# Interface mutations in a minibinder designed against glutathione peroxidase

The target was a glutathione peroxidase from Gammaproteobacteria. The site consisted mostly of loops, with aromatic side chains lying among basic and polar ones.

Target sequence: MKHLAKITIIGLLCLANTSLSYASCDPLLNYESKRLHSSKSIDFCQAFEGKTLLIVNTASRCGFTPQLSQLEALYQKYKDEGLEIVGFPSNSFRQELATEAETASVCFKNFGVSFTMLAPSYVTGPQQNDFYKMLKQRTEKSPNWNFNKFLISSDLSSISLFRSQVTPLDSVLEEAIKRSLN

Starting 64-residue minibinder: DDYTPEDFRYMLDQLQAALNELRDEGGVSSRDLARLAEILDRLAASTDPDEKARLVFEFERVLM

Modelled complex:
Amino acid sequence: MKHLAKITIIGLLCLANTSLSYASCDPLLNYESKRLHSSKSIDFCQAFEGKTLLIVNTASRCGFTPQLSQLEALYQKYKDEGLEIVGFPSNSFRQELATEAETASVCFKNFGVSFTMLAPSYVTGPQQNDFYKMLKQRTEKSPNWNFNKFLISSDLSSISLFRSQVTPLDSVLEEAIKRSLN
Amino acid sequence: DDYTPEDFRYMLDQLQAALNELRDEGGVSSRDLARLAEILDRLAASTDPDEKARLVFEFERVLM
């Protein structure tokens, strides 16, 4: 009986350690992407666990940058309080002319936001990336145009969608971010 | 240059779907919804690539 009890305790500790490792990353953060203009990848579990996350699908073309400036200002204001902003450049809405894709990529590189910008991907439709598929599973919502914003609480229990017309600053979105950070 | 026919049709369908969803959800004024609908109608009828690009930009500006 004493040897069986010791083996059982040791076996339970091993199983508990394995379970704890698996449970440390919510499926919503089980995503990896290359950074914009880089061969380096970012792992969402490693980078963003415990952060308040603002997820934004951005236009892939240069001509619509006013909200990028406000997103940068929002990031600078709250980054030290635990806000992360993640930009998903996308042509999912096919707004780019066939010859503009290279120009848009260069313009985003030169805009100089300091928050995370990812390599281009699809945010809706048949080729929707796995991160936005998970957002759709959790919320029944996908982006309907450029600059849709998903605010994800740091414990991943709350996901709120703000459509394109909601500006980053001086808005119901900024109010929601302040509440999430407190 | 111009959109491919497939990309242009897809973009028009997405813009119409977005407009319909915004109308149902609220949060965009009736005046802005009417303006977006007018821009979309003009975009759908356009054959000029420069006009198409301008109308897409104007749609985004009214929306945001």
């Amino acid at each position: 009986m004493k040897h069986l009890a010791k083996i059982t305790i040791i076996g339970l500790l091993c199983l508990a350690n394995t379970s704890l490792s698996y449970a440390s990353c919510d499926p919503l953060l089980n995503y990896e992407s290359k950074r914009l203009h880089s061969s380096k990848s970012i792992d969402f579990c490693q980078a963003f666990e415990g952060k308040t996350l603002l997820i934004v699908n951005t236009a892939s073309r240069c001509g619509f940058t006013p909200q990028l400036s406000q997103l940068e200002a929002l990031y600078q204001k709250y980054k030290d309080e635990g806000l992360e902003i993640v930009g998903f450049p996308s042509n999912s809405f096919r707004q780019e002319l066939a010859t503009e894709a290279e120009t848009a990529s260069v313009c985003f590189k030169n805009f100089g936001v300091s928050f995370t910008m990812l390599a281009p991907s699809y945010v809706t439709g048949p080729q929707q990336n796995d991160f936005y598929k998970m957002l759709k599973q959790r919320t029944e919502k996908s982006p309907n145009w450029n600059f849709n914003k998903f605010l994800i609480s740091s414990d991943l229990s709350s996901i709120s969608l703000f459509r394109s017309q909601v500006t980053p600053l001086d808005s119901v979105l900024e109010e929601a971010i302040k509440r999430s950070l407190n | 240059d111009d959109y491919t026919p497939e990309d242009f049709r897809y973009m028009l369908d997405q813009l119409q779907a977005a407009l319909n969803e915004l109308r149902d959800e609220g949060g965009v004024s009736s005046r802005d919804l009417a303006r977006l609908a007018e821009i979309l109608d003009r975009l759908a009828a356009s054959t000029d690539p420069d006009e198409k690009a301008r109308l897409v930009f104007e749609f985004e500006r009214v929306l945001m």

All structures and outcomes were computed rather than measured, with each mutation judged from a predicted model of the complex. Each candidate was compared with its parent, the best design at that point.

## 1. E60M

Binder Glu60, in helix 3, lay against target Phe64 and Trp145 and hydrogen-bonded to the latter. E60M was a far poorer predicted binder. It had no reliable placement on the target, possibly because methionine cannot reproduce the hydrogen bonding of a carboxylate.

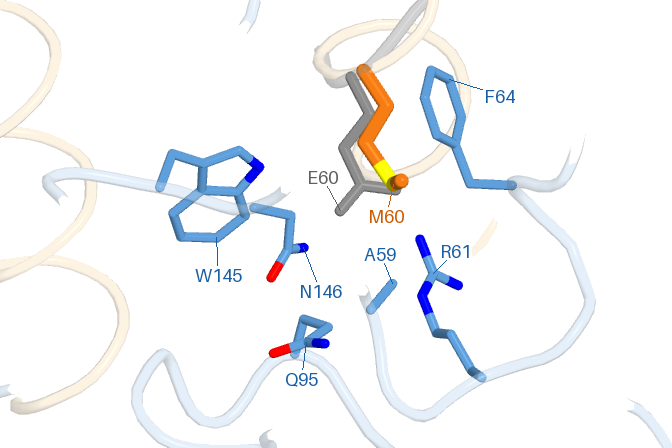
E60M laid onto the parent's pose near target Phe64, Gln95 and Trp145, with the old side chain gray, the new one orange and target residues blue. Here and below, any dashes link polar atoms that lie close in one sampled model; some don't hold up in repeat predictions, and the text doesn't count them.

## 2. E60A

E60A cut the same glutamate, the partner of target Phe64 and Trp145, back to a methyl group. The calculation strongly disfavored it. No dependable complex emerged, consistent with a need for the glutamate's reach and polar tip.

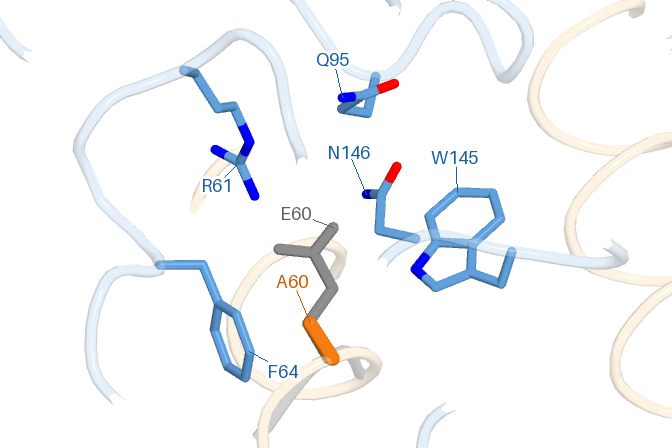
E60A superimposed on the parent's pose beside target Phe64, Gln95 and Trp145.

## 3. Y10F

Y10F removed the hydroxyl from a helix 1 tyrosine that rested on target Arg94. This candidate was a better predicted binder and became the parent. Phe10 kept the contact, and binder Met11 now reached target Trp145. The hydroxyl appeared dispensable, and the gain may have come from adjusted packing nearby.

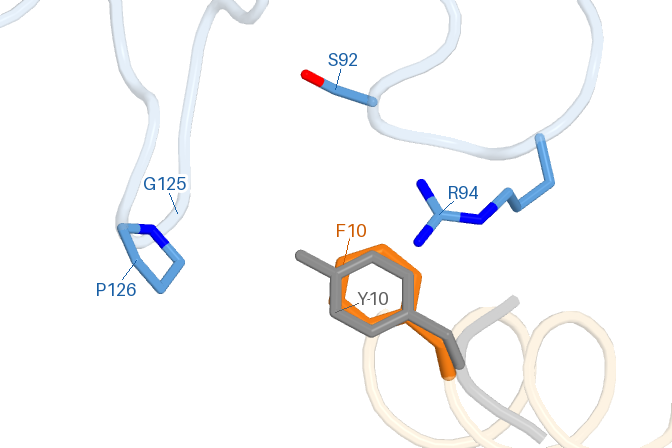
Y10F with target Ser92, Arg94 and Pro126.

## 4. E60R/M64Q

E60R/M64Q altered two binder residues that contacted target Gly63 and Phe64, with Glu60 hydrogen-bonding to the Gly63 backbone and to target Trp145. The pair was strongly disfavored by the calculation. Its binding geometry was uncertain. The charge reversal was a plausible cause, although this candidate did not separate the mutations.

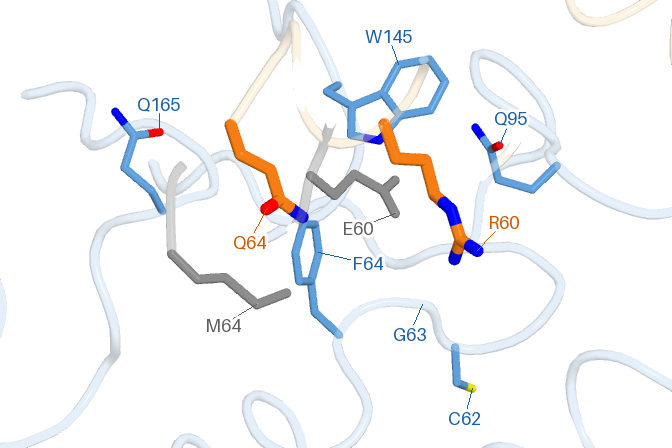
E60R/M64Q with target Gly63, Phe64 and Trp145.

## 5. F10Y/E60R

F10Y/E60R restored tyrosine beside target Arg94 and replaced the glutamate bonded to target Gly63 and Trp145. The result was a much poorer predicted binder, with no convincing pose. The starting design had docked with Tyr10, which implicated Arg60, a hydrogen-bond donor where an acceptor was probably needed.

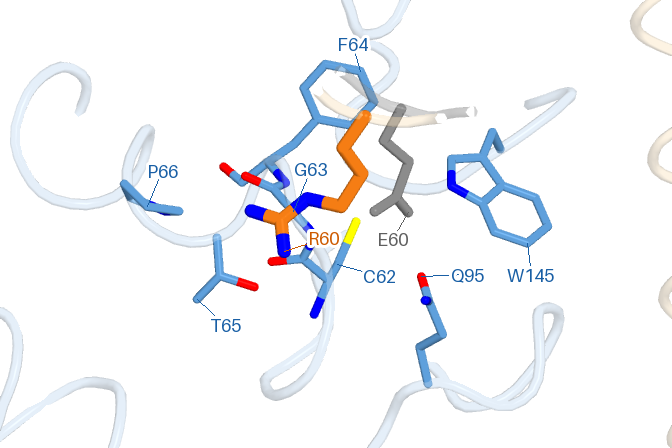
E60R laid onto the parent's pose near target Gly63, Phe64 and Trp145.

## 6. F10I/V56I

In F10I/V56I, isoleucine replaced both binder Phe10, which lay against target Arg94, and binder Val56, which grazed target Gln95 and Trp145 from helix 3. The calculation disfavored this candidate. Both new side chains made the same contacts as the old ones, leaving the decline unexplained.

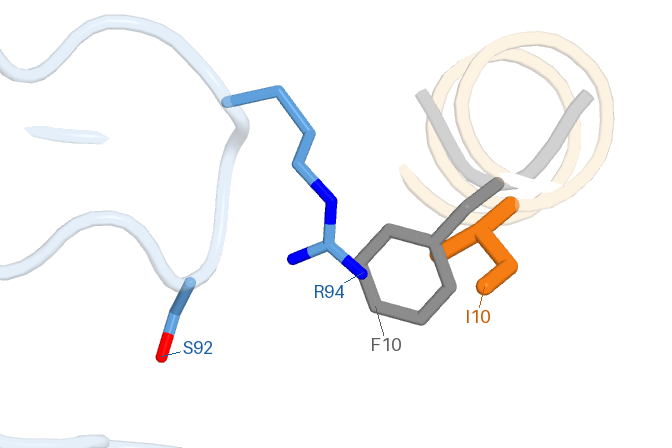
F10I beside target Ser92 and Arg94.

## 7. D7Y

Binder Asp7, in helix 1, packed against target Arg94 and formed a salt bridge with it. D7Y gave a far poorer predicted binder that could not be placed with confidence. A neutral, bulky ring presumably forfeited the charge pairing and may have crowded the arginine.

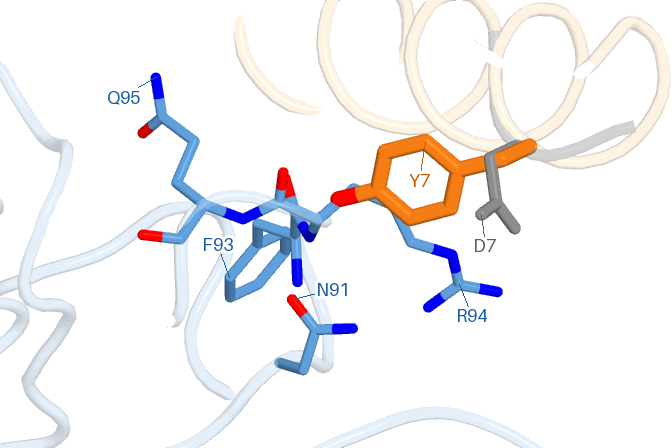
D7Y superimposed on the parent's pose near target Phe93, Arg94 and Gln95.

## 8. D1N/F10V

D1N/F10V changed the binder's N-terminal aspartate, which had no consistent target contact, and the phenylalanine resting on target Arg94. It was strongly favored by the calculation, and both mutations were carried forward. Asn1 only brushed target Arg61, as Val10 did Arg94, but hydrogen bonds appeared from binder Gln14 to the target Ser92 backbone and from binder Glu60 to target Gln95. A smaller residue at position 10 may have let the helices settle differently, but neither mutation was tested alone.

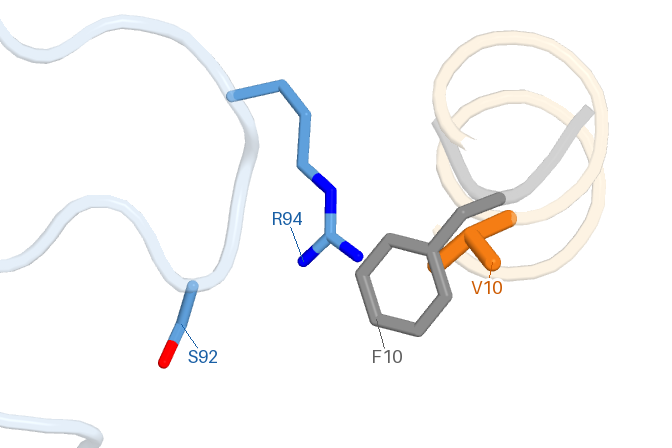
F10V beside target Ser92 and Arg94.

## 9. Q14A/F57A

Q14A/F57A truncated binder Gln14 in helix 1, which contacted target Ser92 and Phe93, and binder Phe57 in helix 3, which covered target Gly63. This was a much poorer predicted binder. Ala14 touched target Phe93 and Trp145 but lacked the Ser92 hydrogen bond, Ala57 made no lasting contact, and binder Glu60 lost its bond to target Gln95. Either truncation could have been responsible.

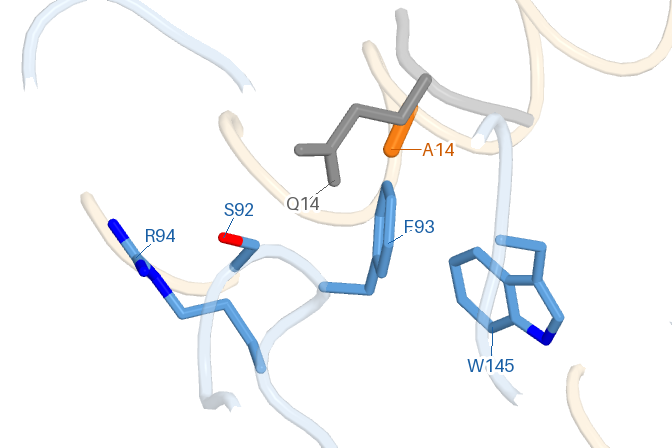
Q14A with target Ser92, Phe93 and Trp145.

## 10. E25Y

Binder Glu25, in helix 1, formed salt bridges with target Lys141 and Arg163. E25Y was heavily disfavored by the calculation. No trustworthy arrangement was found, suggesting that this basic patch needed an acidic partner.

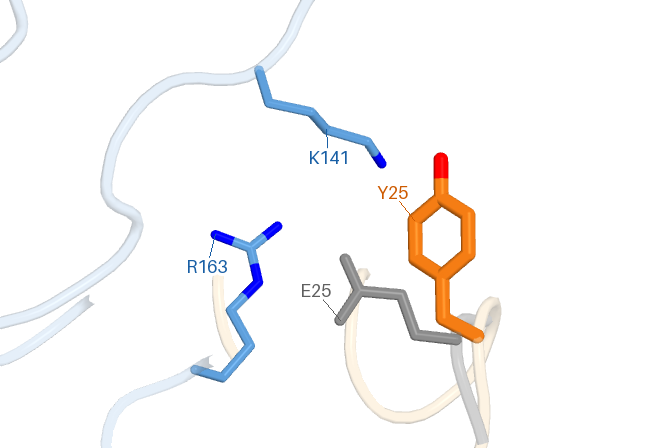
E25Y laid onto the parent's pose beside target Lys141 and Arg163.

## 11. L15Q

L15Q placed an amide where a helix 1 leucine had leaned on target Trp145. The candidate was a far poorer predicted binder. Its position on the target was unresolved, perhaps because a polar group was costly to bury against the indole ring.

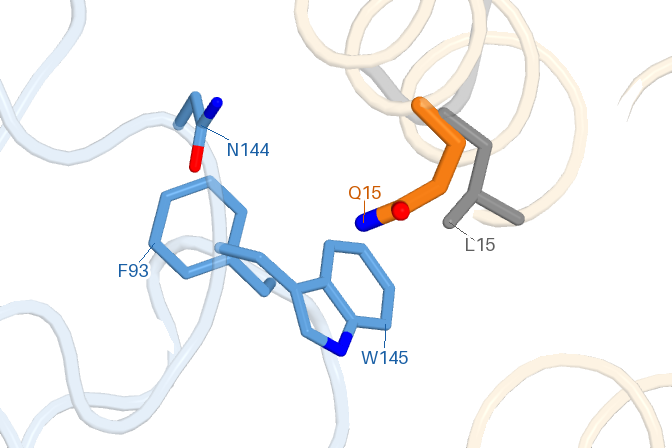
L15Q superimposed on the parent's pose near target Phe93, Asn144 and Trp145.

## 12. V10W/E60Y

V10W/E60Y put large aromatics in place of binder Val10, which skimmed target Arg94, and binder Glu60, which hydrogen-bonded to target Gly63, Gln95 and Trp145. The calculation strongly disfavored the combination and gave no reliable complex. This matched the other Glu60 replacements, although Trp10 may also have contributed.

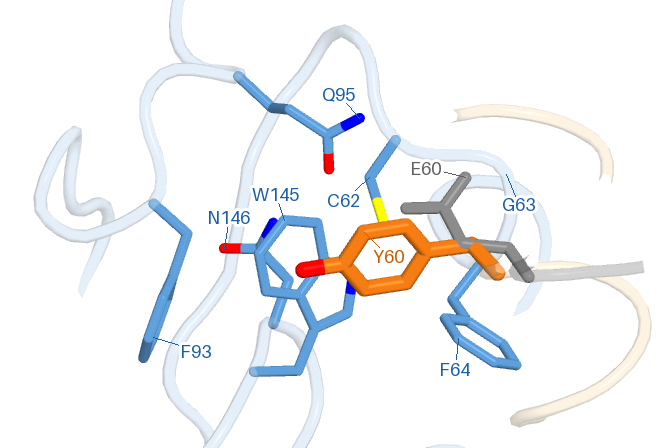
E60Y laid onto the parent's pose among target Gly63, Phe64, Gln95 and Trp145.

## 13. M64Q

M64Q alone changed the binder's C-terminal methionine, which lay over target Gly63 and Phe64. It was a poorer predicted binder. Gln64 retained only the Phe64 contact, and target Gln95 hydrogen-bonded to binder Tyr3 instead of Glu60. A nonpolar side chain probably suited this surface better. The milder effect also pointed to E60R as the main liability in candidate 4.

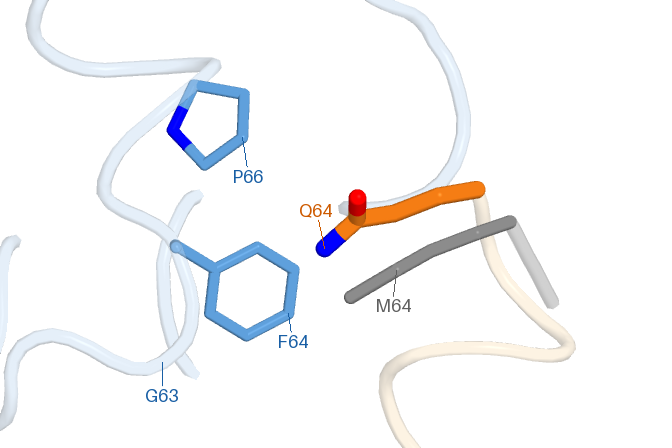
M64Q with target Gly63, Phe64 and Pro66.

## 14. V10E

V10E introduced an acid where valine had lightly touched target Arg94. It was strongly disfavored by the calculation. Despite the chance of a salt bridge, no credible pose resulted. One possibility is that the carboxylate was repelled by binder Asp7, a helical turn away.

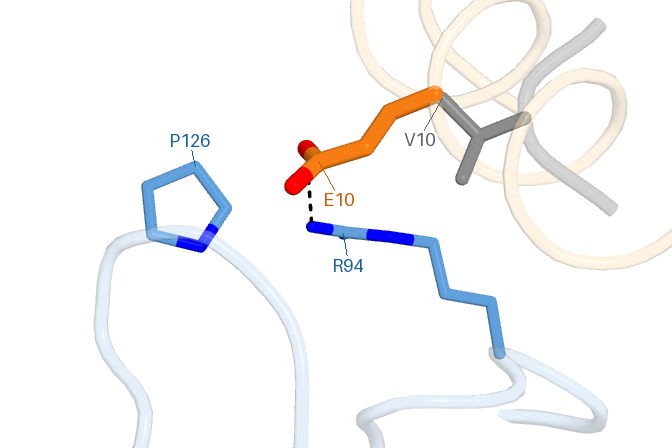
V10E near target Arg94 and Pro126.

## 15. M11I

Binder Met11, in helix 1, contacted target Trp145. M11I was a better predicted binder and became the parent. Ile11 touched both Arg94 and Trp145 of the target. Binder Tyr3 moved from target Arg94 to Arg61 and Gln95, hydrogen-bonding to the latter, while binder Gln14 lost its bond to target Ser92. Broader packing by the branched side chain may have outweighed that loss.

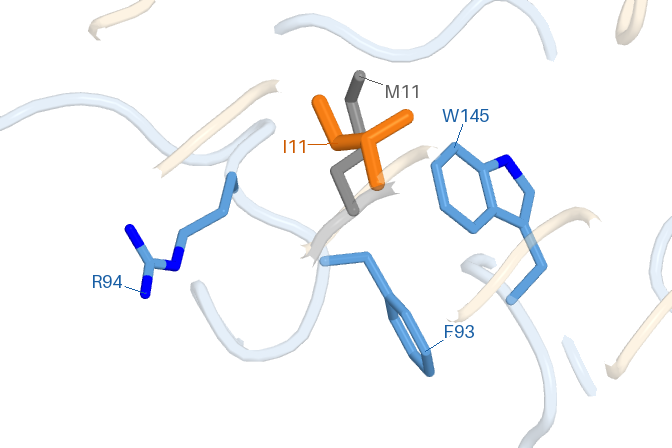
M11I with target Phe93, Arg94 and Trp145.

## 16. L15H

L15H substituted an imidazole ring for the leucine side chain against target Trp145. The result was a much poorer predicted binder. His15 still met Trp145, and binder Gln14 regained its bond to target Ser92, but the tryptophan lost its contact with binder Ile11 and its hydrogen bond to binder Glu60. As with glutamine, a more polar residue seemed to unsettle this region.

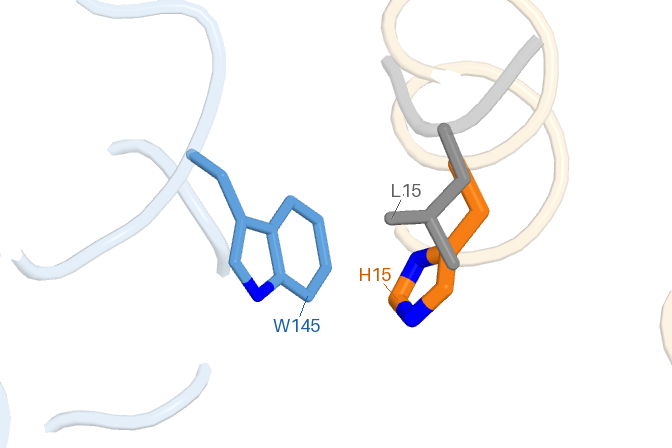
L15H beside target Trp145.

## 17. D2P/Q14T

D2P/Q14T replaced binder Asp2, a loop residue salt-bridged to target Arg61, and binder Gln14, which lay against target Phe93 and Trp145. The calculation rated it about level with the parent, which was retained. Pro2 packed against Arg61, Thr14 kept both aromatic contacts, and binder Tyr3 no longer touched Arg61. Packing may have compensated for the lost salt bridge, or the mutations may have offset each other.

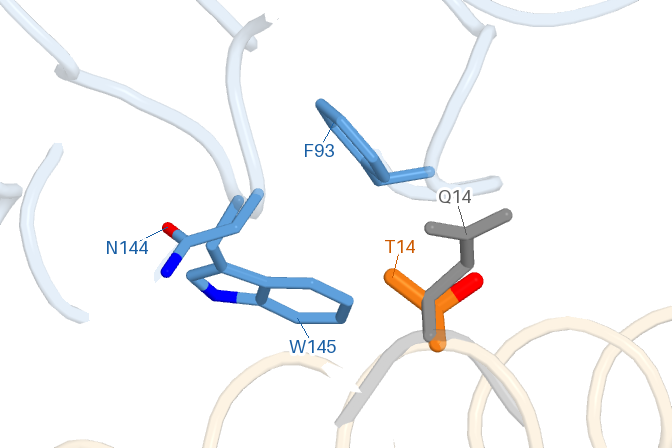
Q14T with target Phe93, Asn144 and Trp145.

## Final design and interface preferences

The best design was candidate 15, which differed from the start by D1N/Y10V/M11I. It was a far better predicted binder than the start, with a confidently modelled interface.

Final sequence: NDYTPEDFRVILDQLQAALNELRDEGGVSSRDLARLAEILDRLAASTDPDEKARLVFEFERVLM

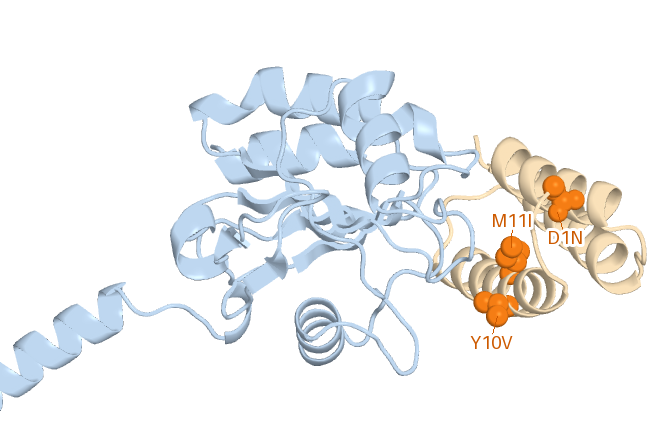
The final complex, with the target pale blue, the binder pale orange and the side chains changed by D1N/Y10V/M11I as orange spheres.

The predictions favored a binder that surrounded target Trp145 with aliphatic residues, Ile11 and Leu15, and supplied Glu60 to hydrogen-bond with target Gly63, Gln95 and Trp145. They also favored acids opposite the basic residues, with binder Asp7 facing target Arg94 and binder Glu25 facing target Lys141 and Arg163. Nonpolar binder residues Phe57, Leu63 and Met64 covered the target's Gly63 and Phe64 patch. Support for Phe57 and for a small nonpolar residue at position 10 came from paired mutations, as did the tolerance at positions 2 and 14.

The calculation disfavored every tested replacement of binder Glu60, tyrosine at positions 7 and 25, polar residues at 15 and 64, glutamate at 10, and the joint truncation of Gln14 and Phe57.